# Designing a nanobody against a retropepsins domain-containing protein

The target is a retropepsins domain-containing protein from Candidatus Hakubella thermalkaliphila.

Target sequence: MAYESKYDSDNFKPPAPIIRCSVSNPASPLKTEPVTVIGLVDSGAGITCIPLEVIRELDLKPVDVRTIYAYDGTGERKVIYSAGVHLPTSESPIIRVVGTEDDHALIGRDILNKWKLILNGPQEQLIVE

Starting nanobody, numbered sequentially along the chain: QVQLQESGGGLVQAGGSLRLSCAASGTILGILAMGWYRQAPGKERELVAGIFRRGNTEYADSVKGRFTISRDNAKNTVYLQMNSLKPEDTAVYYCAVRALENVENPEFGLYWGQGTQVTVSS

Here is the predicted structure of the unmutated complex.
């Protein structure tokens, strides 16, 4: 069954494809309440990013440090966390994520490549089949 | 709307074993985690063990090595195998489930069973 949502024009200009998601601490599956955030669909991102405030609220612990490369080839060392990322389109995978200073998540190709994703700009509609 | 049915409590001598079961039923949109809390008289309810849908587990320090949590995802059932029981394990054990309340704005609520008494005599 397909998932559909409207682009978000309140927080993004021009309007952007978003999916609401919930983030959990895999080391504390019952005790720690998951946190819901807006996830921006970002095919330019190779790895999914979670707001640093959410990482702190969930008390996610670093699991690695890696160099993450920008489009221009420059590298930056980033702390890696293990997080449960729950989307209406998929089961609740535990994946490796990096932090962002933005207040929304970036849903990257680590997730997006598993989908048949349609970004219908004229209708401002996102569809996952 | 998630309903939880616990079973397997009772009276046992110190050093003995019990196995608790809890089945989730009703309107289930998705279960993130299942597990057990316990509450002894005059104490706060505390986590005993929890299990993520993909097998990640957590345990209270006081039960590590003695208790084992497992789940059957097809039956939405969680089990707690309690070995080497001690009098301090005496409590009401509550099944707990963190389950999806809304698919599109995915939020998870925490649901509780009625509790089952475990009594460990010395």
């Amino acid at each position: 069954m397909a998932y559909e949502s409207k682009y978000d024009s309140d927080n993004f200009k021009p309007p952007a494809p978003i999916i609401r998601c919930s983030v959990s601490n895999p080391a504390s599956p019952l005790k720690t309440e998951p946190v819901t955030v807006i996830g921006l669909v970002d095919s330019g991102a190779g790895i999914t990013c979670i707001p640093l405030e959410v990482i702190r609220e969930l008390d996610l612990k670093p699991v690695d440090v890696r160099t993450i490369y920008a489009y221009d080839g420059t590298g930056e060392r980033k702390v890696i966390y293990s997080a449960g990322v729950h989307l209406p389109t998929s089961e609740s995978p535990i994946i490796r994520v990096v932090g962002t200073e933005d207040d929304h998540a970036l849903i990257g190709r680590d997730i997006l490549n598993k989908w048949k994703l349609i970004l219908n700009g004229p209708q401002e509609q996102l569809i996952v089949e | 709307q998630v309903q939880l049915q616990e079973s397997g409590g009772g009276l046992v001598q110190a050093g003995g074993s019990l196995r608790l079961s809890c089945a989730a039923s009703g309107t289930i949109l998705g279960i993130l985690a299942m597990g057990w809390y316990r509450q002894a008289p005059g104490k706060e309810r505390e986590l005993v063990a929890g299990i993520f849908r993909r097998g990640n587990t957590e345990y209270a320090d006081s039960v590590k090595g003695r208790f084992t949590i497992s789940r059957d995802n097809a039956k939405n059932t969680v089990y707690l195998q309690m070995n080497s029981l001690k009098p301090e394990d005496t409590a009401v054990y509550y099944c707990a489930v963190r389950a999806l309340e809304n698919v599109e704005n995915p939020e998870f609520g925490l649901y509780w069973g009625q509790g089952t008494q475990v009594t460990v005599s010395s």

All structures and binding outcomes here are computed predictions, not laboratory measurements.

## F52W

Q: What happens when the binder's F52, in CDR2, becomes tryptophan?

A: Computed binding stays about the same. F52 rests against the target's P29 and I94, and the larger ring also reaches P26, G84 and H86, while the binder's P106 picks up the target's P88. The extra contact brings no clear gain, so the starting sequence remains the working design.

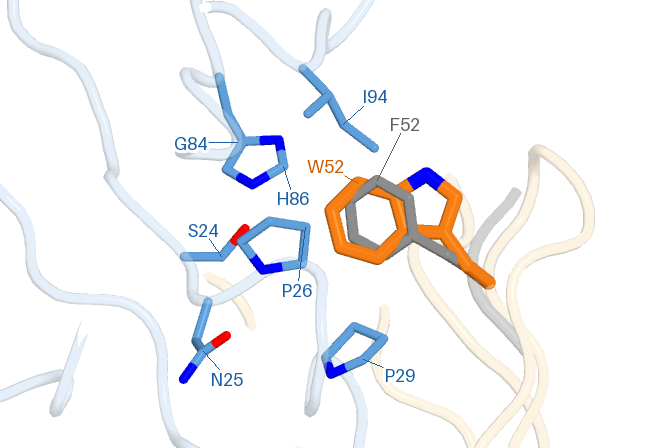
F52W beside target P26, P29, G84, H86 and I94, with the old side chain gray, the new one orange and target residues blue. These views use one predicted model apiece and draw its polar contacts as dashes; the text goes by what most predictions agree on, which may be fewer bonds.

## R54Y

Q: How does tyrosine fare in place of R54, also in CDR2?

A: Computed binding goes up, and R54Y joins the working design. The arginine has no steady partner, whereas the tyrosine lies against the target's S92. The binder's R53 loses its salt bridge to target E91, so a ring on this loop may be worth more than an exposed charge pair.

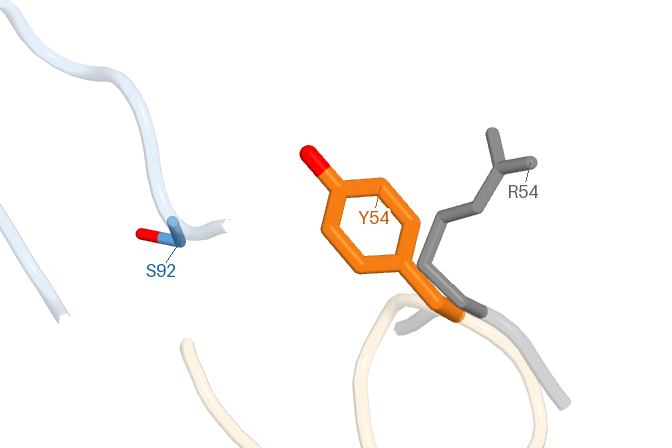
R54Y with target S92.

## R98T

Q: What if R98, in the binder's CDR3, becomes threonine?

A: Computed binding goes down sharply, and R98 stays. The arginine hydrogen-bonds to the backbone of target L30 and lies along E33 and P34. With threonine, which is probably too short to do the same, no reliable bound arrangement emerges.

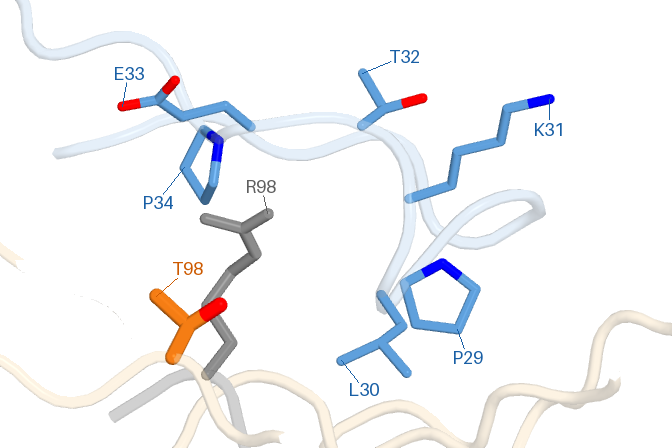
R98T laid onto the earlier design's pose, with target residues P29 through P34.

## R98L

Q: And leucine at the same position?

A: This replacement is computed to be strongly unfavorable and is dropped. Again the complex cannot be placed with confidence. Leucine offers a greasy surface, but its side chain cannot donate arginine's hydrogen bond to target L30.

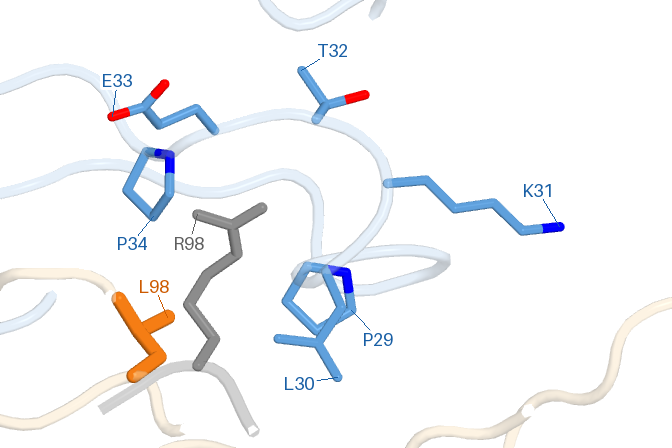
R98L with target residues P29 through P34.

## G35L

Q: What comes of putting leucine at G35, in the binder's CDR1?

A: Computed binding goes down steeply, so glycine stays. G35 only grazes the target's L30, and the variant yields no trustworthy pose. One plausible reading is that a side chain here fills space that L30 needs.

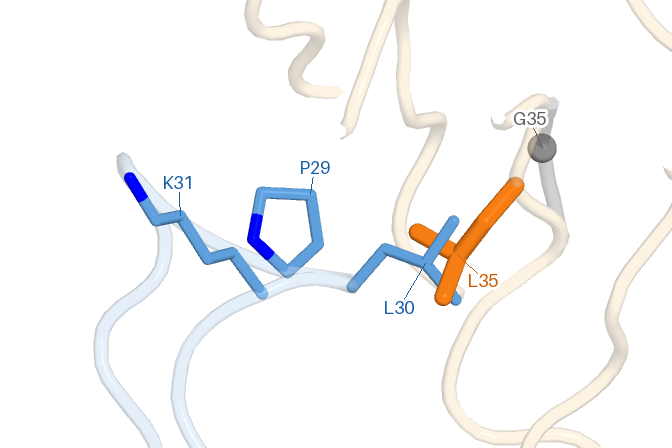
G35L laid onto the earlier design's pose, with target P29, L30 and K31.

## P106V

Q: How does the binder respond when CDR3's P106 becomes valine?

A: Computed binding goes up, and the working design takes on P106V. Proline contacts the target's R20 and C21 and makes a backbone hydrogen bond to S22. Valine gives up R20, keeps the other two and adds H86, L87 and P88. Its branched, nonpolar side chain seems to fit between these two stretches of the target.

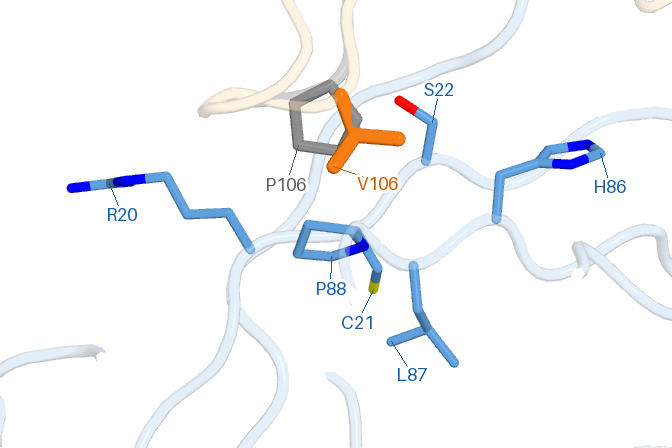
P106V among target R20, C21, S22, H86, L87 and P88.

## E107R

Q: What does reversing the charge at the binder's neighboring E107 do?

A: Computed binding hardly moves, and E107 is retained. Glutamate brushes the target's T36 and arginine settles more fully against it, while the binder's F108 loses touch with target S22. Charge appears to matter little here.

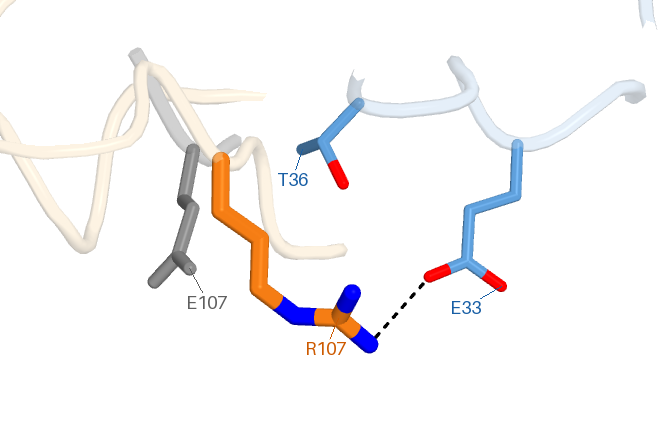
E107R with target E33 and T36.

## R98K

Q: What happens with lysine, another positive residue, at the binder's R98?

A: The replacement is computed to be unfavorable, though less so than threonine or leucine, and R98 remains. Lysine keeps the hydrogen bond to target L30's backbone, leans on L30, bonds to T32's backbone and forms a salt bridge with E33. However, it loses P34, and the binder's F108 loses target S22. The contacts do not fully explain the drop, but arginine's broad, flat tip may fit this loop better.

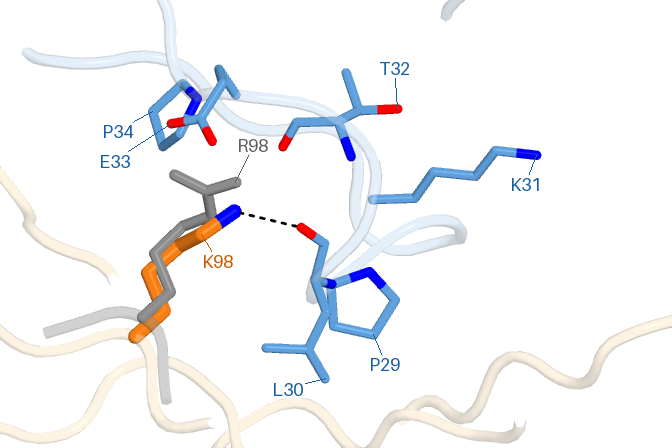
R98K with target residues P29 through P34.

## F52L

Q: What if the binder's F52 trades its ring for leucine?

A: Computed binding is essentially unchanged, so F52 stays. Phenylalanine now touches the target's P29, H86 and I94, and leucine keeps only P29. The binder's Y54 also loses target I94, and its E58 loses a hydrogen bond to target K31's backbone. P29, which all three residues tried here reach, may be the contact that counts.

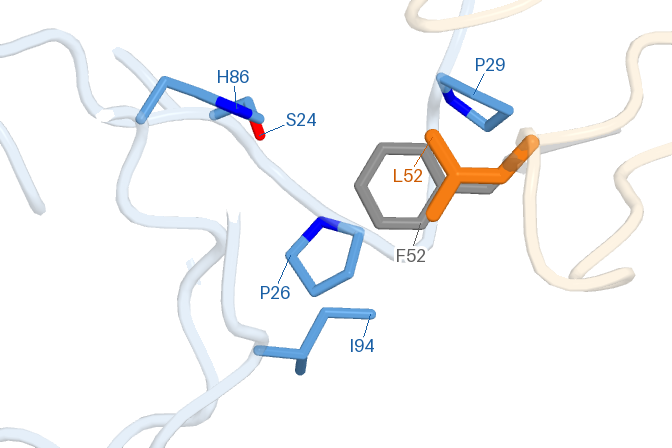
F52L near target P29, H86 and I94.

## V106M

Q: How does methionine compare with the binder's V106?

A: Computed binding holds about level, and valine is kept. Methionine covers the same target residues, C21, H86, L87 and P88, and adds R20, but the backbone hydrogen bond to S22 disappears. The gain and the loss may cancel.

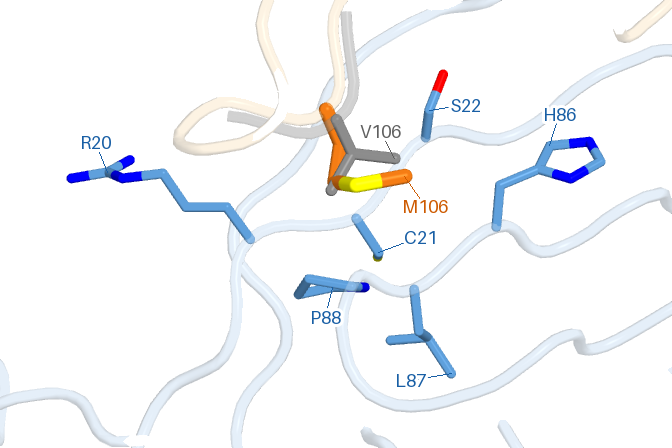
V106M among target R20, C21, S22, H86, L87 and P88.

## L110V

Q: What follows from shortening CDR3's L110 to valine?

A: The replacement is computed to be roughly neutral and is not adopted. Leucine just skims the target's L30, valine has no lasting contact, and the binder's F108 slips off target S22. Position 110 seems peripheral.

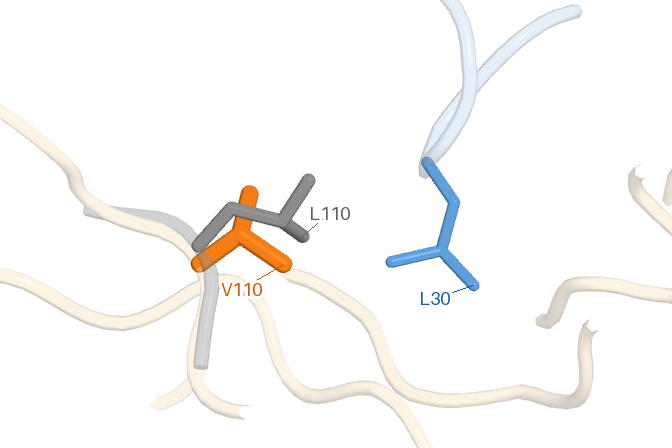
L110V with target L30.

## N105E

Q: What does glutamate do in place of CDR3's N105?

A: Computed binding barely changes, leaving N105 in place. Asparagine lightly touches the target's R20 and T36, whereas glutamate lies against R20 and forms a salt bridge with it. The cost of pulling both charges out of water may offset their attraction.

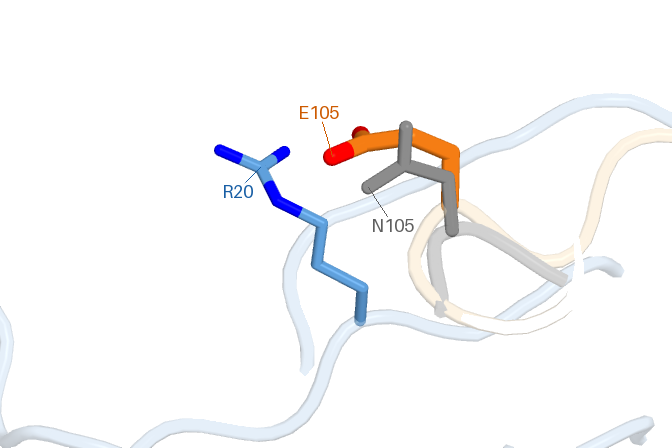
N105E with target R20.

## L32Y

Q: How does tyrosine fare at the binder's L32, in CDR1?

A: Computed binding goes up, and L32Y enters the working design. Leucine meets only the target's H86, while tyrosine spans S24, P34 and H86. The binder's R98 gains contact with target L30 and a hydrogen bond to K31's backbone. Binder V106 now reaches target R20, although Y54 loses target I94. The ring plausibly fills a gap and helps seat the rest of the interface.

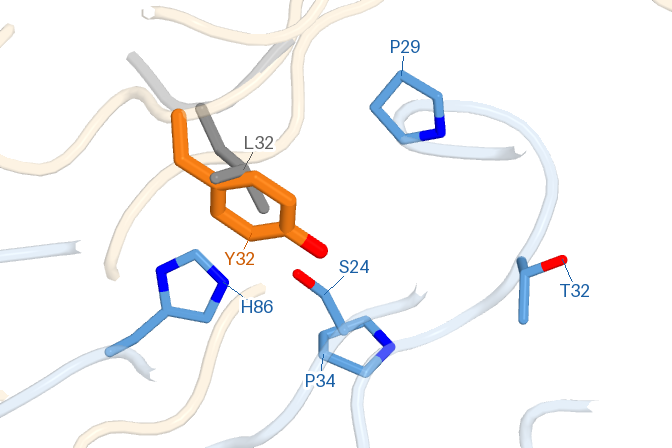
L32Y near target S24, P34 and H86.

## E58D

Q: What if CDR2's E58 is shortened to aspartate?

A: Computed binding stays much the same, and E58 is retained. Glutamate lies along the target's S28 and P29 and hydrogen-bonds to S28 and the backbone of L30 and K31. Aspartate merely grazes A27, S28 and P29. The binder's R98 also loses its bond to target K31, and V106 loses target R20. The contacts do not explain why so much loss costs so little.

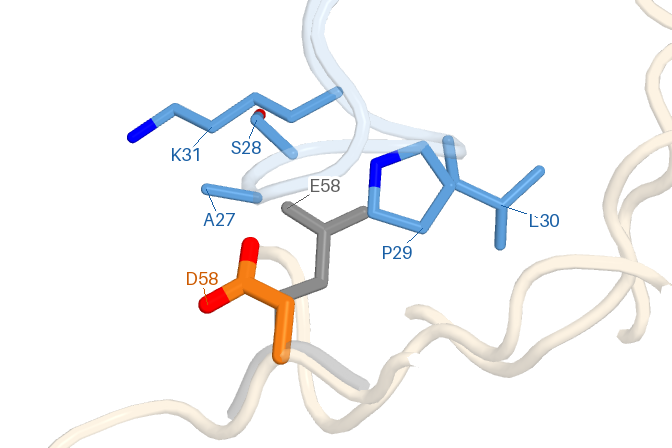
E58D with target residues A27 through K31.

## R98L alongside Y32

Q: How does leucine at the binder's R98 fare with V106 and Y32 present?

A: Computed binding goes down sharply, and arginine stays. Leucine touches only target P34, giving up L30, E33 and the backbone hydrogen bonds to L30 and K31. The binder's E58 loses its own bond to K31, and its A96 loses L30. A new hydrogen bond from binder Y32 to target S24 does not compensate, which suggests that arginine anchors this loop.

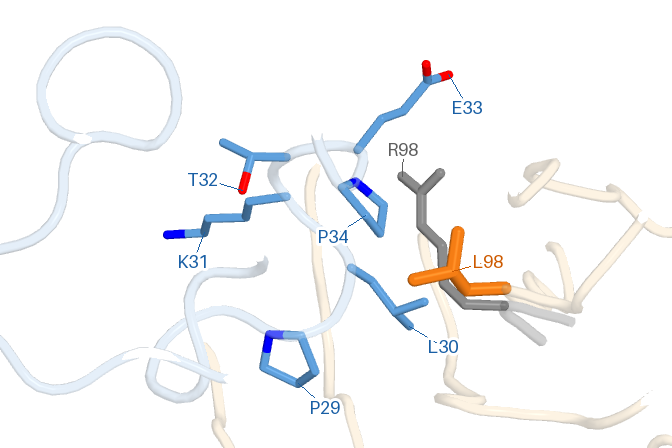
R98L with target residues P29 through P34.

## N105S

Q: What does serine do at the binder's N105?

A: The replacement is computed to make little difference, and asparagine remains. N105 now rests on the target's R20, while serine only brushes R20 and T36, and binder V106 loses R20 too. As with glutamate, the extent of contact with R20 seems unimportant.

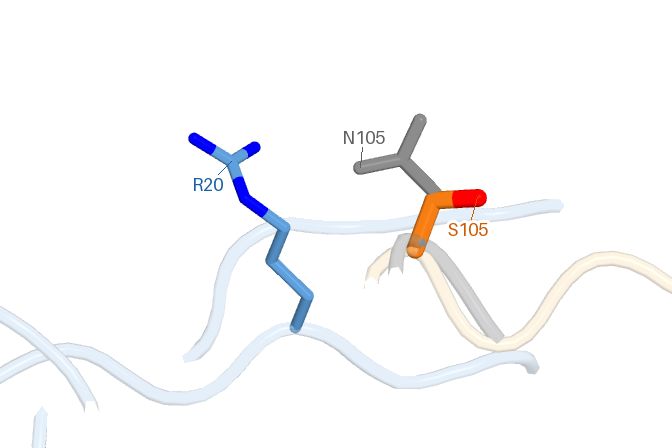
N105S with target R20.

## What this target wants from a binder

The best design carries L32Y, R54Y and P106V. Its computed binding is far above that of the start, and its interface is predicted with confidence.

Final sequence: QVQLQESGGGLVQAGGSLRLSCAASGTILGIYAMGWYRQAPGKERELVAGIFRYGNTEYADSVKGRFTISRDNAKNTVYLQMNSLKPEDTAVYYCAVRALENVENVEFGLYWGQGTQVTVSS

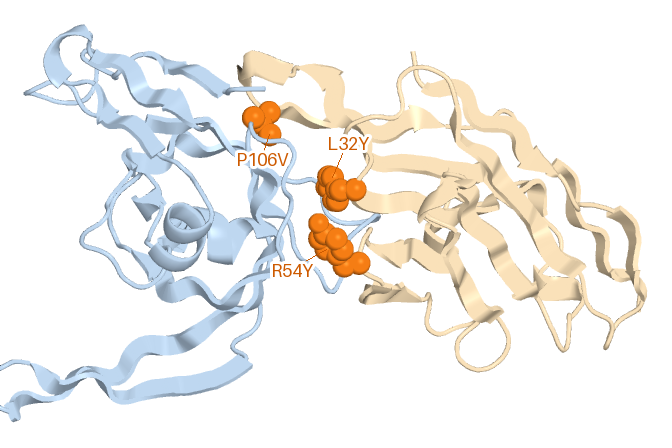
The whole final complex, with the target pale blue, the binder pale orange and side chains that differ from the start as orange spheres.

The predictions favor a binder that cradles the target's loop from S28 to P34. Binder A33, Y37, L47 and A96 surround target L30, while R98 hydrogen-bonds to the loop's backbone. Arginine at 98 and glycine at 35 are preferred to every alternative tried there.

On the adjoining surface, they favor tyrosine at binder position 32 and a nonpolar valine or methionine at 106, against target C21 and H86 through P88. Both positions share H86 with binder F52 and F108. Tyrosine is also favored at 54, though it has no steady contact in the final complex, so the reason is uncertain.

Binder positions 52, 58, 105, 107 and 110 tolerate the replacements tried, and neither extra contact nor a new salt bridge there raises computed binding. Above all, the predictions argue against adding bulk at 35 or giving up the arginine at 98, even for lysine.